# Mutations in a nanobody against an acyl carrier protein

The target was an acyl carrier protein from Actinomycetes, or possibly one domain of it.

Target sequence: MTTQAGAPEAAEAEDHVLRTIRKVISEIARIEPEELQLDSPVSGLRNVDSIILLEIVVRTEVELDIEIDEQDLFDISTVRDFLGFCRNATASKD

Starting nanobody sequence: QVQLVETGGGLVQPGGSLRLSCTASGFTVSTYYMTWYRQAPGKQRELVAVILRKGDTTNYTDSVRGRFTISRDNTKNMVYLQMNSLKPEDTAVYYCNVLAAESWGQGTQVTVSS

This is the structural model for those sequences.
Amino acid sequence: MTTQAGAPEAAEAEDHVLRTIRKVISEIARIEPEELQLDSPVSGLRNVDSIILLEIVVRTEVELDIEIDEQDLFDISTVRDFLGFCRNATASKD
Amino acid sequence: QVQLVETGGGLVQPGGSLRLSCTASGFTVSTYYMTWYRQAPGKQRELVAVILRKGDTTNYTDSVRGRFTISRDNTKNMVYLQMNSLKPEDTAVYYCNVLAAESWGQGTQVTVSS
């Protein structure tokens, strides 16, 4: 029995991606997930320097089974930016 | 299967240099973010340097920036860490791995002491 449907599946996928980003950032930066809104910084977070940002990216890639374009890594500033790049990578899987 | 072997450690005086080598087998280093980590006695393992998959883009923790250089040789399937201007606080076991790895090799000991 399959539960997949077009619109609900797309909404669930978006929720999953955002949930994963919040989880990974929370674990690494030690920030409550509830404090991470779309406009919240990632690269500007107090506990996140440029090398820790790459760890956030790779752990997120592993959790979502995606590959984010290396050119986009320089452009990650907010959760919204990161979410967009993850969604693009999810859509491009193959 | 997958194996990473670190070499090149040793005893060196402050201000000295060492080049660490990492030989990989069972996978292709250019398809992963490759890294060097280190673990000093009584401390947690810390990420030191990373080299990205596609370009030669690299990044470093602040304490080694400007002194250490990560590189790779895809024809030999090897990763390197050139360590210059070594300080006593660089003393640690150094490990090569893919970024976010869960398992570790033996590493190579670097000791910086007068």

All structures and binding effects described here were computed, not measured.

## Leu99→Phe

Leu99→Phe, in the binder's CDR3 (residues are numbered sequentially along each chain), was predicted to impair binding. Leucine had rested against target Leu54, Glu55 and Val58. A rigid ring may fit this helical surface poorly, but the mutant could not be placed reliably on the target.

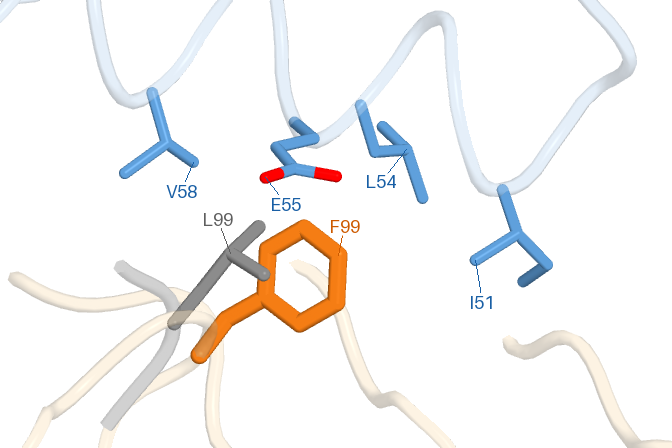
Leu99→Phe near target Leu54, Glu55 and Val58, with the old side chain gray, the new one orange and target residues blue. The close-ups each come from a single predicted structure, whose polar contacts are dashed; the description keeps to bonds found in a majority of the models.

## Val50→Asp

The calculation disfavored Val50→Asp in CDR2. Valine had made a nonpolar contact with target Ile51. No dependable model emerged, but burying a charge against isoleucine would probably be costly.

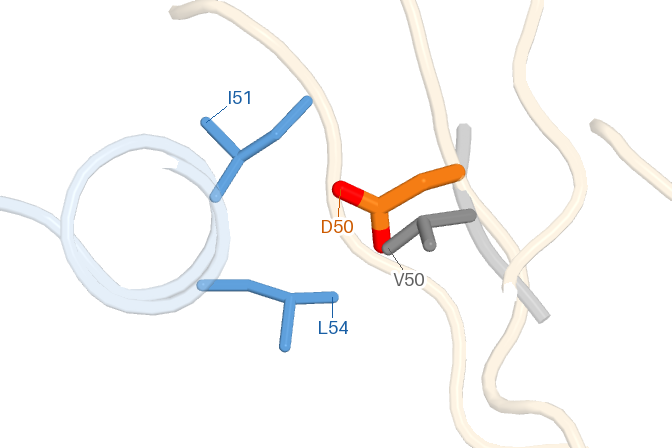
Val50→Asp beside target Ile51 and Leu54.

## Leu52→Tyr and Arg53→Ala

With Leu52→Tyr and Arg53→Ala in CDR2, the nanobody was expected to be a weaker binder. Leu52 had touched target Glu70, while Arg53 had formed salt bridges with target Glu61, Glu67 and Glu70. Alanine cannot form these, a plausible cause, although the mutant's placement was uncertain.

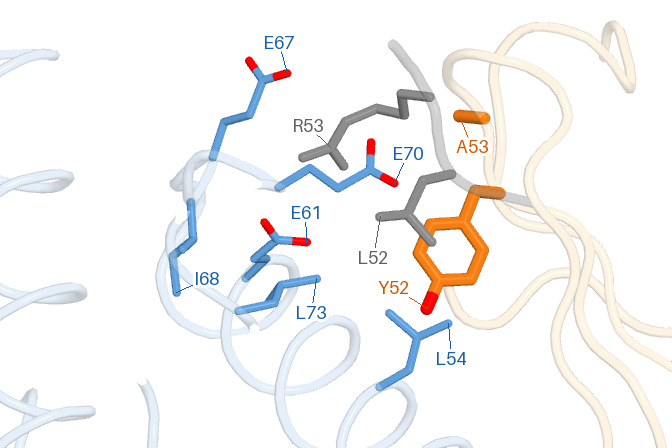
Leu52→Tyr and Arg53→Ala near target Glu61, Glu67 and Glu70.

## Leu52→Phe and Arg53→Asp

Pairing Leu52→Phe with Arg53→Asp was predicted to impair binding. The new contacts could not be established. Aspartate might be repelled by the target glutamates that had attracted arginine, but its effect was not separated from phenylalanine's.

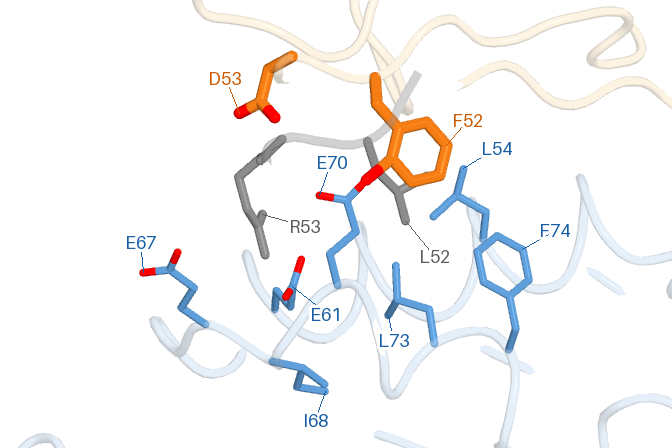
Leu52→Phe and Arg53→Asp with target Leu54, Glu61, Glu67 and Glu70.

## Arg53→Lys and Lys54→Tyr

The CDR2 mutations Arg53→Lys and Lys54→Tyr left predicted binding about the same and were not kept. Lys53 retained only a salt bridge to target Glu67 and a backbone hydrogen bond to Glu70. Tyr54 merely grazed Glu70, to which the Lys54 backbone had been hydrogen-bonded. A positive charge at position 53 may therefore matter more than arginine's full network.

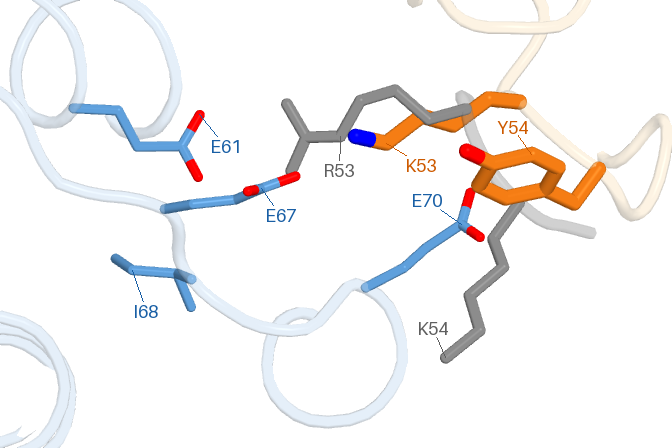
Arg53→Lys and Lys54→Tyr near target Glu61, Glu67 and Glu70.

## Leu52→Tyr and Leu99→Asn

The mutant carrying Leu52→Tyr and Leu99→Asn was disfavored by the calculation. It gave no trustworthy binding geometry. Small, polar asparagine may have been a poor replacement for leucine against target Leu54 and Val58.

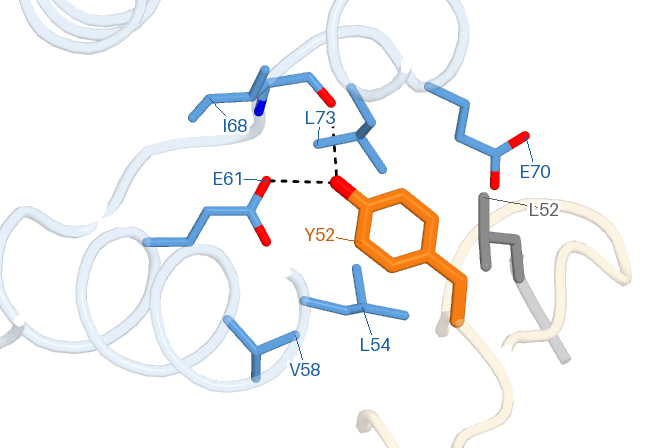
Leu52→Tyr near target Leu54, Glu70 and Leu73.

## Tyr33→Arg and Leu99→Thr

Combining Tyr33→Arg in CDR1 with Leu99→Thr was expected to give a weaker binder, so the starting sequence remained the best design so far. Tyr33 had lain against target Val58, Glu70 and Leu73. Both mutations reduced hydrophobic character around Val58, a possible explanation that the uncertain model could not confirm.

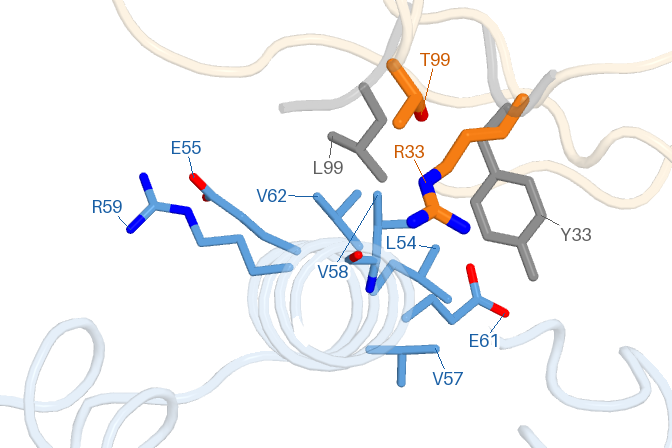
Tyr33→Arg and Leu99→Thr, overlaid on the earlier design's pose, near target Leu54, Glu55 and Val58.

## Gly55→Thr and Leu99→Met

With Gly55→Thr in CDR2 and Leu99→Met in CDR3, the modelled interface improved. Glycine had scarcely reached target Glu70, whereas threonine hydrogen-bonded to it through both backbone and side chain. Flexible, nonpolar methionine preserved leucine's contacts with target Leu54, Glu55 and Val58. Elsewhere, binder Ala100 met target Arg59, and binder Arg53 lost its salt bridge to Glu70. Neither mutation could be credited alone, and both were carried forward.

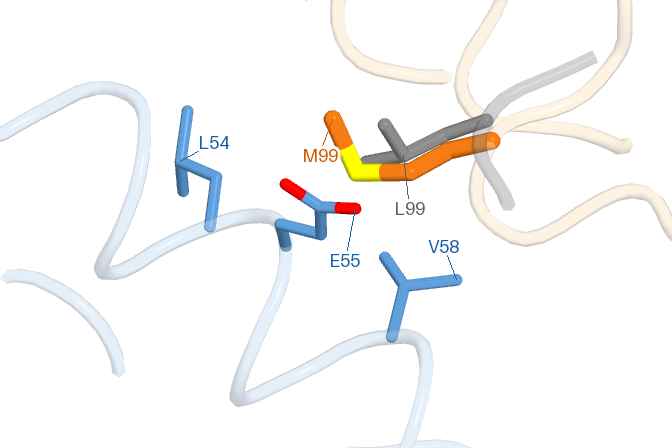
Leu99→Met beside target Leu54, Glu55 and Val58.

## Tyr33→Phe

Compared with the new best design so far, Tyr33→Phe left predicted binding essentially unchanged and was not adopted. The ring still met target Val58 and Leu73 but no longer Glu70, and binder Asn59 lost its packing against target Ser50 and Ile51. The hydroxyl seemed dispensable in this setting.

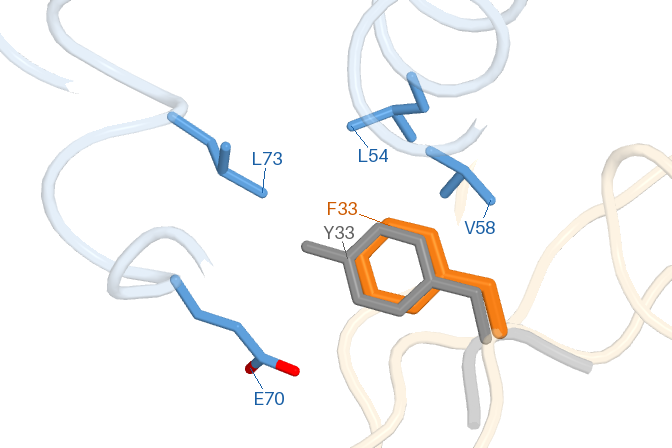
Tyr33→Phe with target Val58, Glu70 and Leu73.

## Tyr33→Leu

On introducing Tyr33→Leu, the modelled interface deteriorated. Of tyrosine's target partners, leucine kept only Val58. Binder Thr57 gained contact with target Phe74, while Asn59 lost the same packing as in the preceding mutant. The comparison with phenylalanine suggested that an aromatic ring spans this surface better.

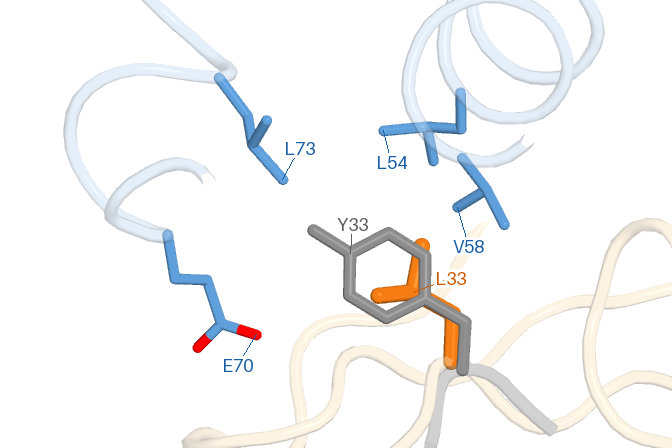
Tyr33→Leu near target Val58, Glu70 and Leu73.

## Ala100→Gly

Ala100→Gly in CDR3 was predicted to impair binding. Alanine had touched target Arg59, whereas glycine made no persistent contact. Losing the methyl group probably cost packing and may also have loosened the loop.

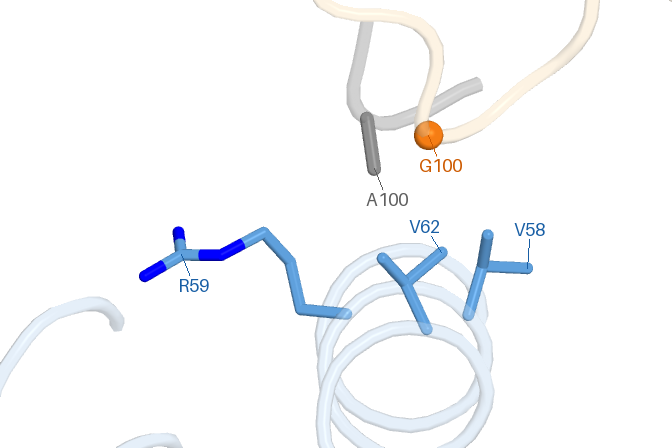
Ala100→Gly beside target Val58, Arg59 and Val62.

## Tyr33→Glu and Leu52→Gln

Together, Tyr33→Glu and Leu52→Gln were disfavored by the calculation. Glu33 only brushed target Leu54 and Val58, and Gln52 contacted Leu54 instead of Glu70. Although binder Ala100 gained contact with Val58, binder Arg53 lost its salt bridge to target Glu61, its packing against Glu67 and its backbone hydrogen bond to Glu70. Replacing a ring with an acid near these glutamates may have contributed.

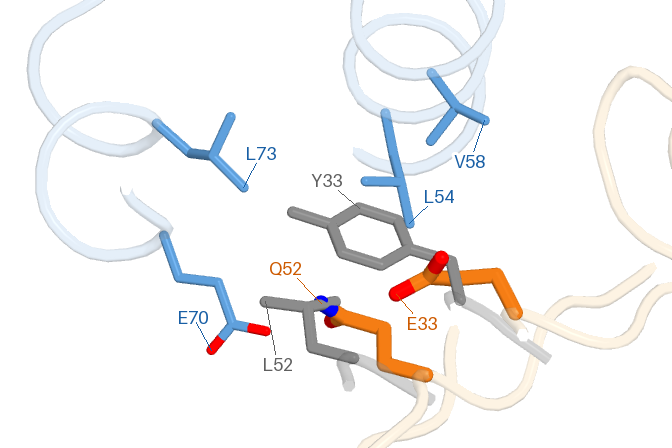
Tyr33→Glu and Leu52→Gln with target Leu54, Val58 and Glu70.

## Tyr33→Asn and Lys54→Arg

The Tyr33→Asn and Lys54→Arg mutant was expected to be a weaker binder. Its position on the target was unresolved. Because arginine preserved lysine's charge, losing the ring against target Val58 and Leu73 seemed the likelier cause.

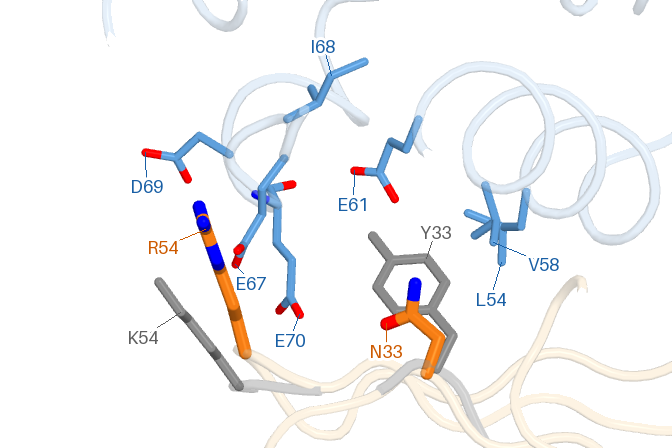
Tyr33→Asn and Lys54→Arg, overlaid on the earlier design's pose, near target Val58, Glu67 and Glu70.

## Leu52→Tyr and Asn59→Asp

Leu52→Tyr with Asn59→Asp, both in CDR2, was predicted to improve binding, and the pair joined the best design so far. The larger Tyr52 kept the contact with target Glu70 and also reached Leu54. Asp59 retained asparagine's hydrogen bond to target Ser50 and its contact with Ile51, though not its packing against Ser50.

Binder Tyr33 and Val50 now also met target Leu54, with Tyr33 leaving Leu73. Binder Arg53 regained its salt bridge to Glu70, and framework Asp62 no longer sat near the like charge of target Asp49. Closer packing around Leu54 and less repulsion may both have helped. Tyr52 had earlier appeared in disfavored mutants, perhaps because of the accompanying mutations, but it was never tested alone.

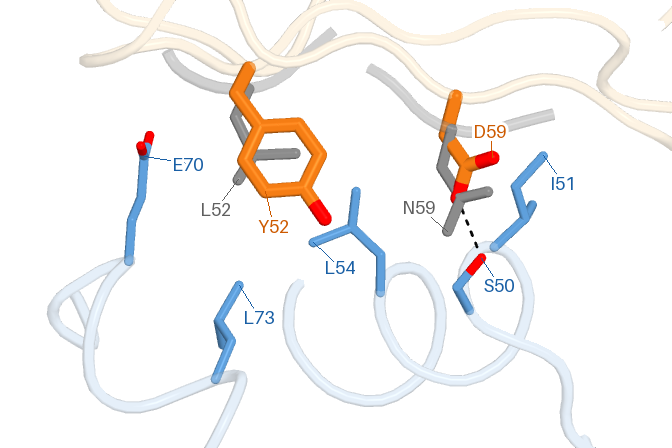
Leu52→Tyr and Asn59→Asp near target Ser50, Ile51, Leu54 and Glu70.

## Tyr33→Val and Ala100→Gly

Tyr33→Val combined with Ala100→Gly was strongly disfavored by the calculation. In the best design so far, Tyr33 lay against target Leu54, Val58 and Glu70, while Ala100 only skimmed Val58, Arg59 and Val62. The mutant had no reliable placement, but shortening both side chains probably removed packing.

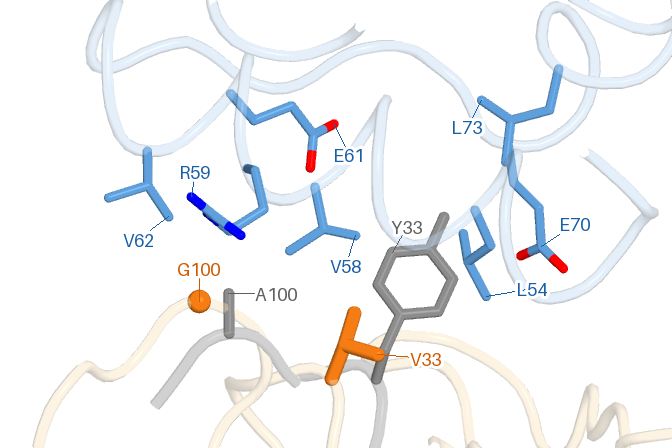
Tyr33→Val and Ala100→Gly with target Leu54, Val58, Arg59 and Glu70.

## Tyr33→Arg and Ala100→Lys

With Tyr33→Arg and Ala100→Lys, the modelled interface deteriorated. Arg33 still touched target Leu54 and formed a salt bridge with Glu61, while Lys100 paired with target Asp65. However, the nanobody shifted: its Arg53 lost the bridges to Glu61 and Glu70, and its Asp62 again approached target Asp49. The new charge pairs apparently came at the expense of existing ones.

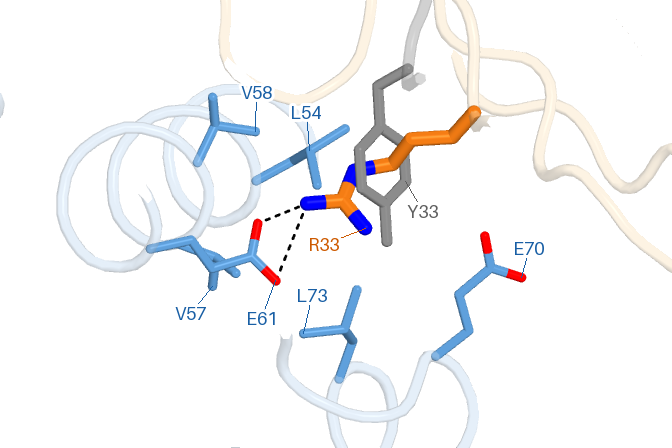
Tyr33→Arg near target Leu54, Val58 and Glu61.

## Tyr33→Met and Met99→Ile

The Tyr33→Met and Met99→Ile mutant was expected to be a much weaker binder. Both replaced residues had covered target Leu54 and Val58, and no credible model showed the new contacts. Hydrophobicity alone seemed insufficient, with either the missing ring or isoleucine's branching near the backbone possibly spoiling the fit.

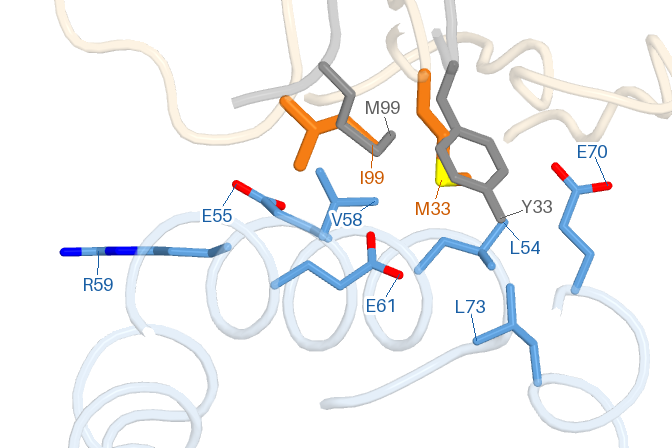
Tyr33→Met and Met99→Ile beside target Leu54, Glu55 and Val58.

## Ala100→Trp

Ala100→Trp was favored by the calculation and carried forward. Where alanine had made only glancing contacts, tryptophan lay against target Ile28, Glu55, Val58 and Arg59 and hydrogen-bonded to the Glu55 backbone. The indole probably suited this site because it can cover nonpolar surface, including the carbon stems of charged residues, while donating a hydrogen bond.

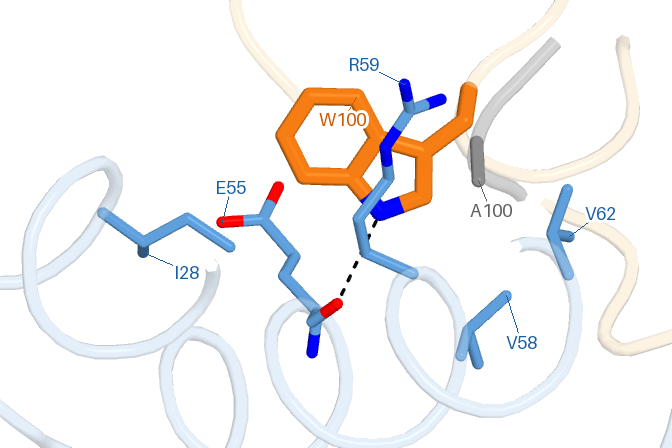
Ala100→Trp with target Ile28, Glu55, Val58 and Arg59.

## Tyr33→Phe in the Trp100 background

In this background, Tyr33→Phe was predicted to impair binding severely. Phenylalanine retained target Leu54 and Val58 but exchanged Glu70 for Leu73, and binder Trp100 lost its hydrogen bond to the target Glu55 backbone. The mutation had been neutral before Tyr52, Asp59 and Trp100 were present, so the hydroxyl may have become important for positioning the binder. These modest contact changes did not fully explain the size of the effect.

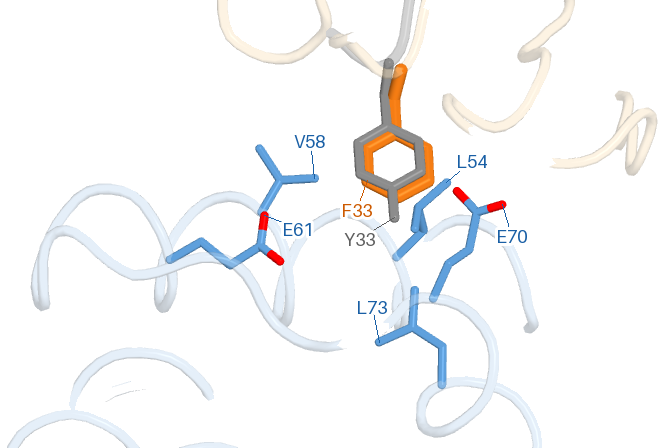
Tyr33→Phe near target Leu54, Val58, Glu70 and Leu73.

## The final design and what the target favors

The best design overall carried Leu52→Tyr, Gly55→Thr, Asn59→Asp, Leu99→Met and Ala100→Trp, and was expected to be a much stronger binder than the starting nanobody.

Final sequence: QVQLVETGGGLVQPGGSLRLSCTASGFTVSTYYMTWYRQAPGKQRELVAVIYRKTDTTDYTDSVRGRFTISRDNTKNMVYLQMNSLKPEDTAVYYCNVMWAESWGQGTQVTVSS

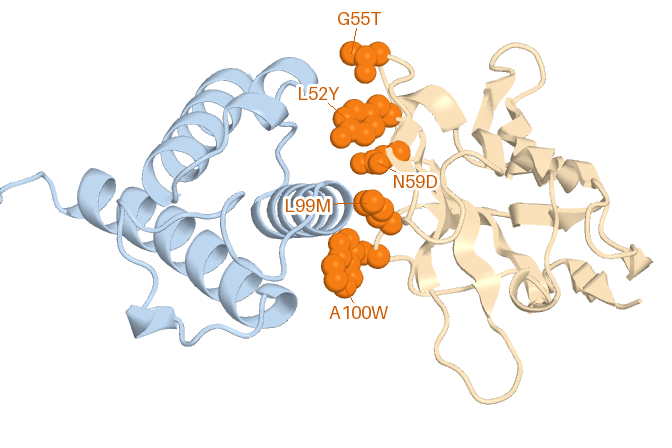
The final complex, with the target pale blue, the binder pale orange and side chains that differ from the start as orange spheres.

The predictions favored well-fitted hydrophobic cover for the target's helical surface around Ile51, Leu54 and Val58. On the binder, this meant tyrosine at 33, valine at 50, a flexible nonpolar residue such as methionine at 99, and tryptophan at 100. Against target Glu61, Glu67 and Glu70, they favored a positive residue at binder position 53, supported by hydrogen bonds from Lys54 and Thr55. Binder Tyr52 spanned the two regions, and Asp59 hydrogen-bonded to target Ser50, although these residues, like Thr55 and Met99, were favored only as a pair.

The predictions argued against aspartate at binder position 50, phenylalanine at 99 and glycine at 100. Double mutants that removed the positive charge at 53, or put asparagine, threonine or isoleucine at 99, were also disfavored. No mutant that replaced Tyr33 was favored, and even phenylalanine, tolerated at first, was strongly disfavored once the surrounding interface had changed.